# Fitting a minibinder to a DUF2087 domain

The target is a DUF2087 domain-containing protein from Bacillales: MYIEKFHFTEEERKKTIEAFIKNGVLRELPSKEKRKVIILLELIKKFEEGSSYSEKEVNEIIKNFYKDFAILRRYLVDYQLLERSKDCSSYWINSSLAIKNITN

The starting design is an 89-residue minibinder: GIESLKKKIKKLIEKALNNKEQIKKLAKEVIKLLRQLIKEIKGDKEAQGQFKSLIEDLQSIIDRADNNPGYNPTSPIADVLRWILDLIQ

The two are predicted to dock like this:
Amino acid sequence: MYIEKFHFTEEERKKTIEAFIKNGVLRELPSKEKRKVIILLELIKKFEEGSSYSEKEVNEIIKNFYKDFAILRRYLVDYQLLERSKDCSSYWINSSLAIKNITN
Amino acid sequence: GIESLKKKIKKLIEKALNNKEQIKKLAKEVIKLLRQLIKEIKGDKEAQGQFKSLIEDLQSIIDRADNNPGYNPTSPIADVLRWILDLIQ
């Protein structure tokens, strides 16, 4: 998986969350890719494994987290945290994700 | 044809990315041309869905900018325009 090449300590994760997320809302996008991955791993927790979402449903979940939802939706797909149908009509959590290892 | 329309869209996107003062206005014109492109590619439902997704993103950003004077749509519009450019090739 693409995200598996990114390694960070629990201290790095905690510091990134504290710096960029306040009251469940992302204040700004990090510029460093490792920090982006940490933020995306927090965002993906708002989705249910085994569920299918329309693009509008994905956008609503992201809007509660960050104002510019389209770039985060794109990142979730590009970093292989979400998969989507080729016509972008359906989204779901990538079941082979290392996210199970991080969240468990 | 389809290729002529794609070339027109590419040129319009490049103009928008080089003229950020008018990016919202030019993005509205890109939406019009993309809707025409969607009609021309009727047999390719995957491509239609991809372009419809990008149109909805542009429209949502434009609507937000129209309803929120403090919101700067320039960077989000530029991002979506670049994604359209990648898709058209």

The site combines a helical surface of the target, including E55, A70, I71, R73 and R74, with two loops, one carrying K67 and D68 and the other K86, D87 and C88. The binder meets it with its third and fourth helices and the loop between them. Every complex here is a computer model, and every binding outcome is a prediction drawn from such models.

## Along helix 3 and across to helix 4

Trial 1 applies Q50M, S53D, E56K and P76S to the starting design. On the target, Q50 hydrogen-bonds to the K86 backbone, S53 hydrogen-bonds to E55 and rests against C88, and P76 grazes D68; E56 has no steady partner. The variant scores far below the start, and the model cannot place it reliably. Putting an aspartate beside the target's acidic E55 is one plausible cause.

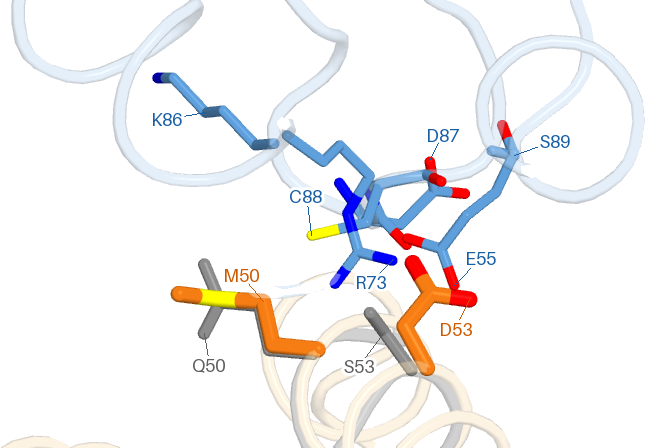
S53D and Q50M laid onto the earlier pose near target E55, K86 and C88, with old side chains in gray, new ones in orange and target residues in blue. Here and below, any dashes link polar atoms that lie close in one sampled model; the description keeps to bonds found in a majority of the models.

Trial 2 tries E46W, S53I, S60N and R64F. The original residues meet the target's K86, E55 and C88, F69, and K67, respectively. Predicted affinity falls sharply, and no dependable pose emerges. Isoleucine and phenylalanine side chains cannot make the hydrogen bonds of S53 and R64, which may be part of the trouble.

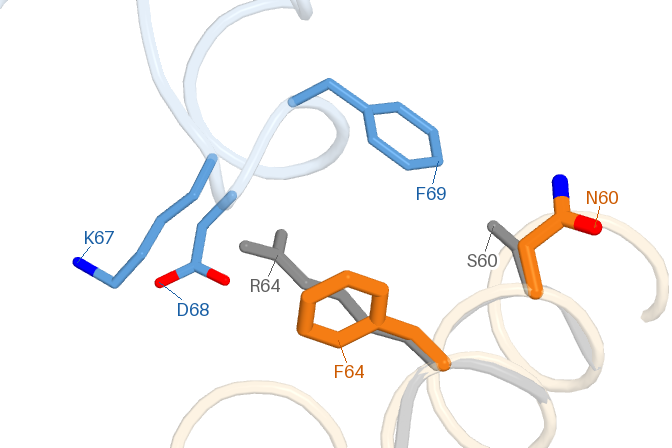
R64F and S60N laid onto the earlier pose beside target K67, D68 and F69.

Trial 3 combines Q50H, S53D, D57N and R64Y. Besides the three hydrogen-bonding positions already seen, it alters D57, which lies against the target's A70, near E55, and forms a salt bridge with R73. By the model, this design is much less likely to bind, and its placement is uncertain. Neutral asparagine would give up that salt bridge, though any of the four mutations could contribute.

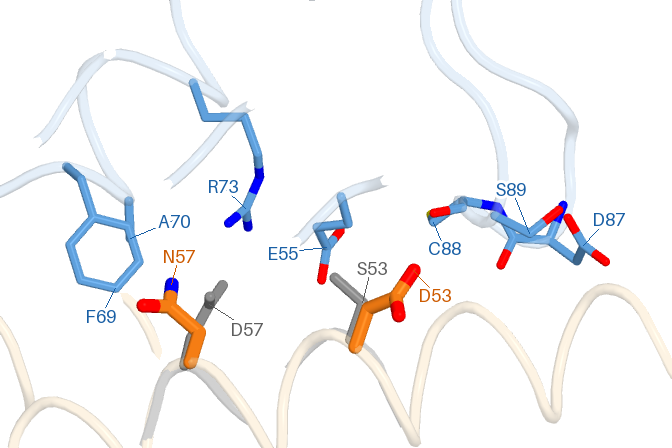
D57N and S53D laid onto the earlier pose near target E55, A70 and R73.

Trial 4 pairs Q50R, at the contact with the target's K86 backbone, with W83Y, whose tryptophan covers the target's A70, I71 and R74. It underperforms badly in silico, again without a trustworthy pose. Arginine may be unwelcome beside a lysine, or the smaller ring may leave surface uncovered. The start remains the running best.

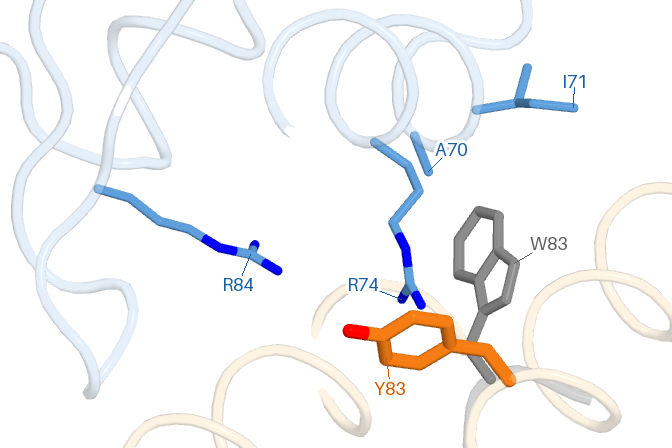
W83Y laid onto the earlier pose, facing target A70, I71 and R74.

## The contacts at either end

Trial 5 makes P76R and L87D in helix 4. The proline only brushes the target's D68, and the leucine has no lasting contact. Predicted affinity rises, and both mutations enter the running best.

R76 now lies against the target's D68 and I71 and forms a salt bridge with D68, as does the binder's R64. The binder's new D87 lightly touches target R74. Better charge pairing is a reasonable explanation, although the two mutations are not tested separately.

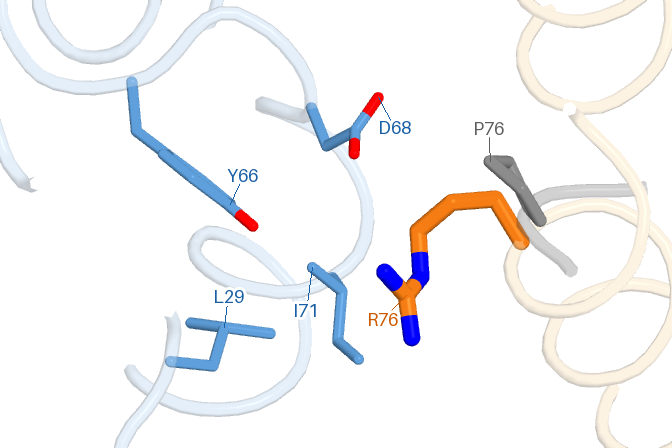
P76R beside target D68 and I71.

In trial 6, E46D shortens an acidic side chain that rests on the target's K86. It scores above the running best and is carried forward. D46 still leans on K86 and now also sits near the target's like-charged D87, so the contacts do not explain the gain.

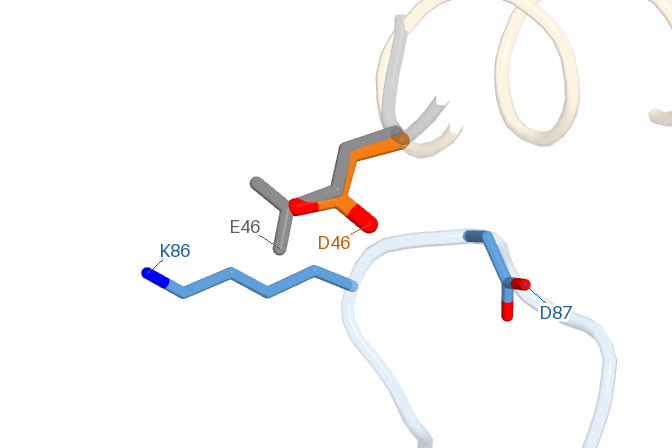
E46D next to target K86 and D87.

Trial 7 changes its neighbor with K45I, replacing a lysine that skims the target's D87. Predicted affinity holds about level, so K45 stays. Isoleucine makes the same faint contact, suggesting that the charge here contributes little.

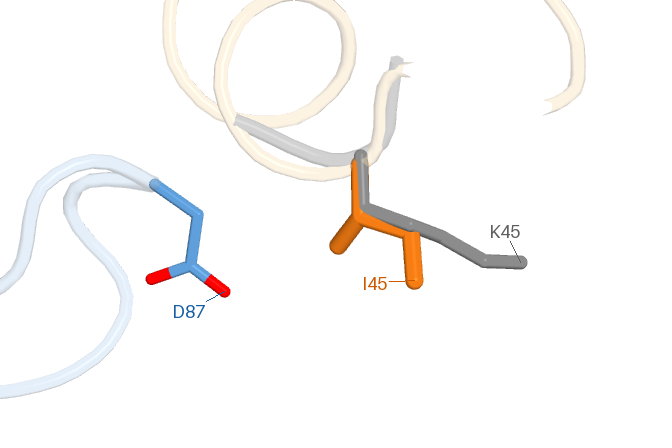
K45I near target D87.

Trial 8 brings S60T, R64S, Y71F and R76N. S60 grazes the target's F69, while the other three converge on target D68, the arginines through salt bridges and Y71 through a hydrogen bond. The result scores far below the running best.

T60 settles against F69 and N76 hydrogen-bonds to D68, but S64 and F71 have no steady contact. A carboxylate that had three polar partners is left with one neutral one, which probably accounts for much of the loss.

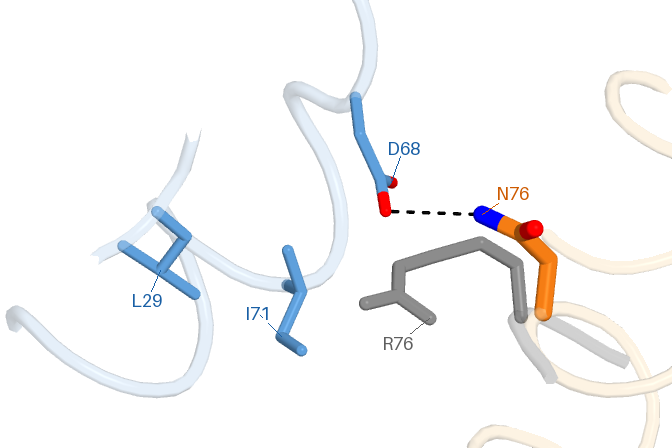
R76N with target D68 and I71.

Trial 9 consists of L26D, S60A, R76P and W83H. L26 is away from the interface in helix 2, S60 brushes target F69, R76 engages target D68 and I71, and W83 spans target A70, I71 and R74. The model finds this variant far less likely to bind.

A60 still brushes F69, but P76 only grazes D68 and H83 retains just R74. Both side chains that lay against the target's I71 have withdrawn, with nothing to replace them. The new charge at position 26 might also disturb the binder's own fold.

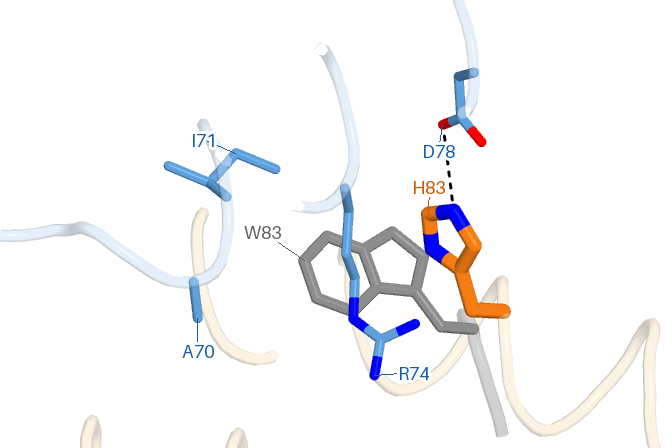
W83H opposite target A70, I71, R74 and D78.

Trial 10 introduces D46P, E56M, R64K and D79A. On the target, D46 rests on K86, E56 is near E55, R64 contacts K67 and pairs with D68, and D79 just reaches I71. Predicted affinity drops steeply, and the model settles on no reliable complex. Proline may distort helix 3, and lysine may not reproduce arginine's hydrogen bonds, but the effects cannot be separated.

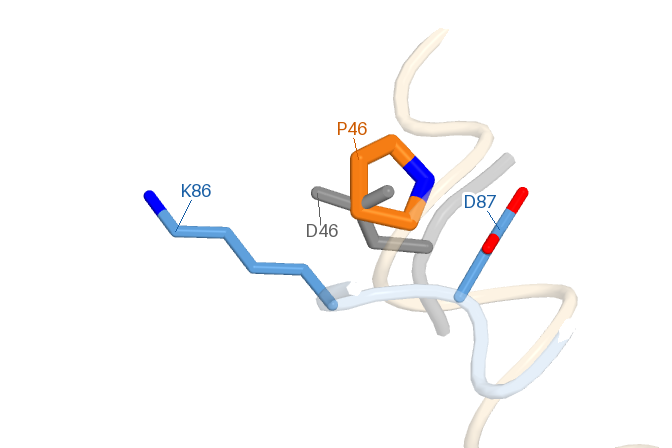
D46P beside target K86 and D87.

## Facing the target's K86 loop

Trial 11 tests Q50I and N68E. Q50 holds its hydrogen bond to the target's K86 backbone, and the binder's N68 has no regular partner. The variant scores about even with the running best and is not kept.

I50 lightly touches the target's K86, D87 and C88, E68 gains a salt bridge with target K67, and S60 sits more firmly on target F69. The gains may offset the lost hydrogen bond, or none of these contacts may count for much.

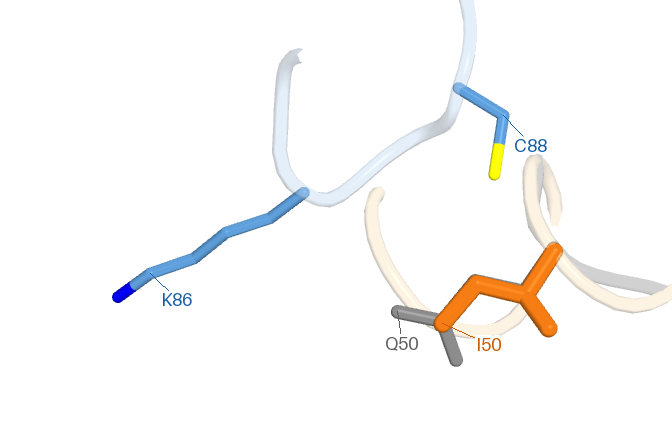
Q50I near target K86 and C88.

Trial 12 couples Q50W with Y71K, replacing hydrogen-bond partners of the target's K86 and D68. In silico, it underperforms by a wide margin. W50 lies against the target's R84 and C88, but K71 finds no steady contact despite its positive charge. The binder's R64 and R76 also lose their packing against K67 and D68, respectively. The bulky tryptophan may shift the binder, or the tyrosine may be needed to organize that end.

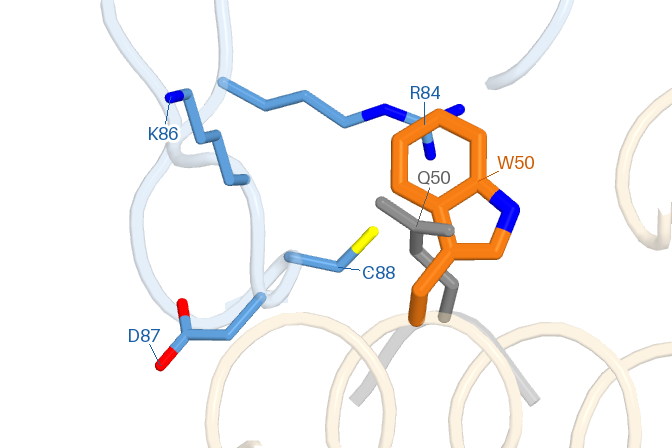
Q50W among target R84, K86, D87 and C88.

Trial 13 makes four conservative swaps: Q50E, E56N, D57E and D79N. The old residues sit by the target's K86, E55, R73 and I71, in that order. Binding becomes much less likely, by the model, with no convincing pose. Glutamate at 50 cannot donate a hydrogen bond as glutamine does, and the longer acid at 57 may fit poorly between E55 and R73.

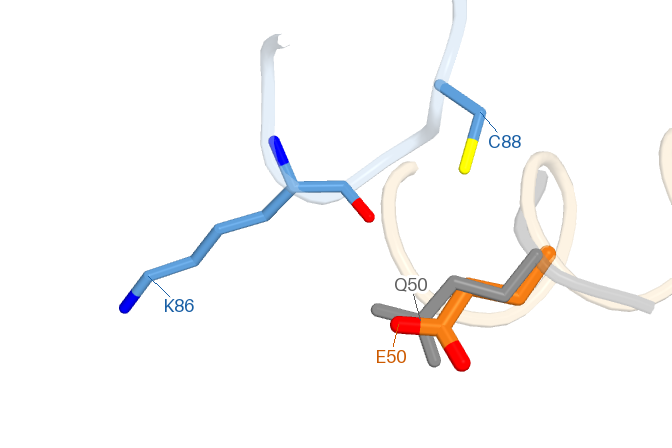
Q50E laid onto the earlier pose near target K86 and C88.

Trial 14 uses G49N and S53R. G49 skims the target's D87 and C88, and S53 hydrogen-bonds to target E55. This pair scores far below the running best and cannot be placed with confidence. Arginine might seem a natural partner for E55, but both mutations add bulk where there is probably little room.

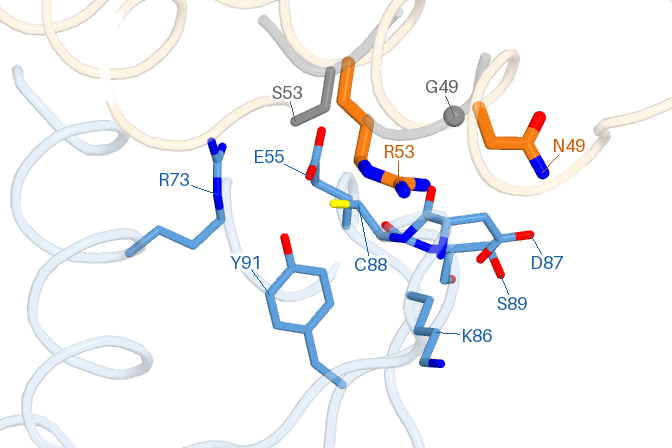
S53R and G49N laid onto the earlier pose near target E55, R73, D87 and C88.

## Around the target's R74 and beyond

Trial 15 combines L54F, R76P, D79F and W83H. L54 has no steady target contact, R76 meets the target's D68 and I71, D79 grazes I71, and W83 covers A70, I71 and R74. The design outperforms the running best in silico, and all four mutations are kept.

F54 lies against the target's R74, and F79 spreads over I71, R74 and Y75. H83 stays on R74 and hydrogen-bonds to target D78, while P76 gives up the salt bridge but fits against D68 and I71. The binder's S53 gains hydrogen bonds to R73 and R74, and D57 adds a salt bridge with R74, although R64 loses its packing on K67.

R76P and W83H also appear in trial 9, so their value seems to depend on their company. Here F79 plausibly supplies the missing cover for I71. Aromatic rings also suit arginine, whose flat, charged tip and long hydrocarbon stem can both lie against them.

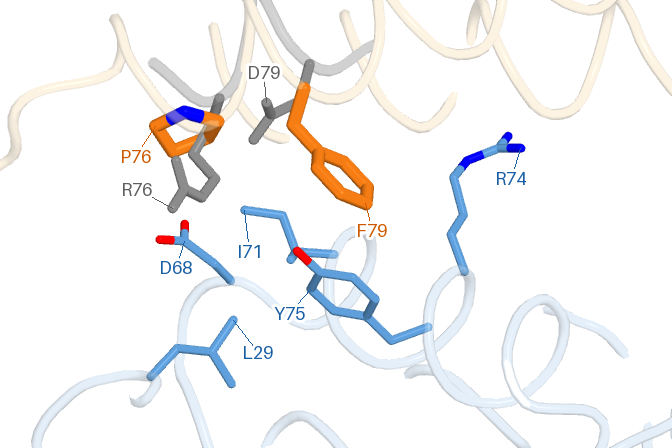
R76P and D79F with target D68, I71, R74 and Y75.

Trial 16 makes E29Q in helix 2, where the glutamate has no steady target contact. Predicted affinity is essentially unchanged, and E29 stays. Glutamine makes no contact either, as expected this far from the site.

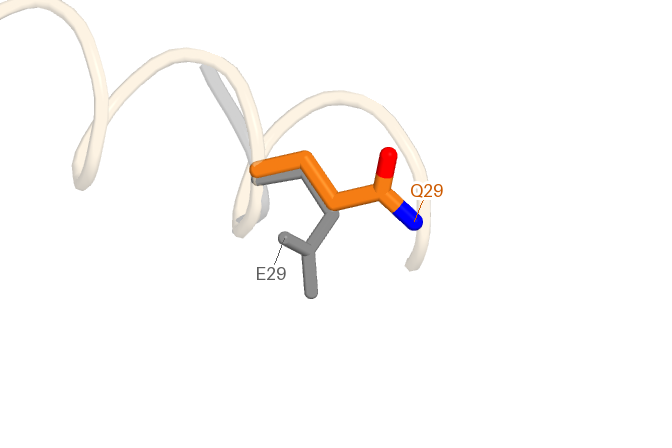
E29Q, with no target residue close enough to be drawn.

Trial 17 tests S60A alone, at the light contact with the target's F69. It performs about the same in silico and is not adopted. Alanine brushes F69 just as serine does, so the hydroxyl appears dispensable.

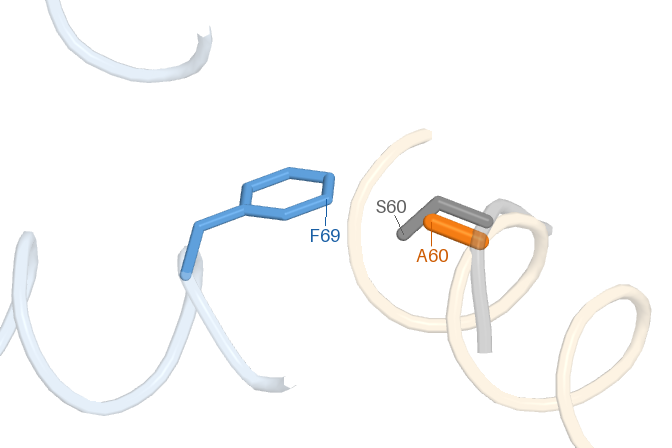
S60A beside target F69.

Trial 18 brings K45I, F54T, R64Y and F79Y. On the target, K45 grazes D87, F54 lies on R74, R64 bonds to the K67 backbone and D68, and F79 covers I71, R74 and Y75. Predicted affinity falls a long way.

I45 still grazes D87, and Y79 keeps its packing and adds a hydrogen bond to D78. T54 trades ring contact for a hydrogen bond to R74, which also gains contacts from the binder's V80 and H83 but loses its bond to S53. Y64 rests on K67 without arginine's polar bonds, and P76 slips off D68. The new contacts apparently cannot repay those lost at 54 and 64.

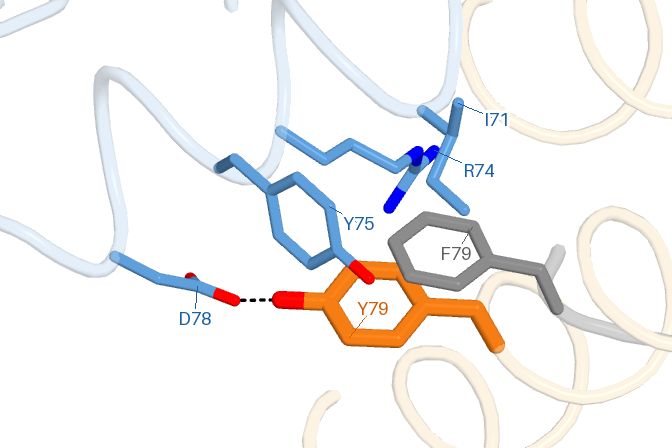
F79Y facing target I71, R74, Y75 and D78.

## What the target wants

The best design overall comes from trial 15. It carries E46D, L54F, D79F, W83H and L87D, with the original proline back at 76. It scores far above the start, and its modeled interface is confident.

Its sequence is: GIESLKKKIKKLIEKALNNKEQIKKLAKEVIKLLRQLIKEIKGDKDAQGQFKSFIEDLQSIIDRADNNPGYNPTSPIAFVLRHILDDIQ

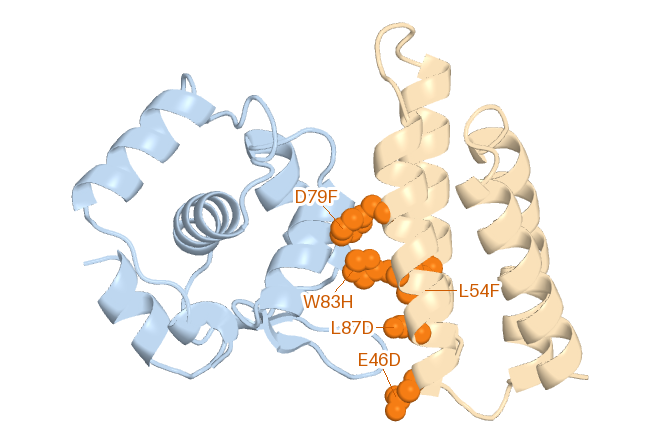
The final complex, with the target in pale blue, the binder in pale orange and side chains that differ from the start as orange spheres.

The predictions favor surrounding the target's R74 with rings: the binder's F54, F79 and H83, with F79 also covering I71 and Y75 and H83 bonding to D78. Beside them, they favor a small hydrogen-bonding serine at 53 and an aspartate at 57 to pair with the target's R73 and R74. At one end, the binder's R64 and Y71 hold the target's K67 and D68. At the other, aspartate beats glutamate at 46, and Q50 reaches the target's K86 backbone. Binder positions 29, 45 and 60 tolerate the single swaps tried.

The models argue against uncovering the target's I71, stripping D68 of its partners, or putting bulk or charge at binder position 53. Every variant that replaces S53, D57, R64 or Y71 scores far lower, though always with other mutations present, so these are best treated as a network to preserve.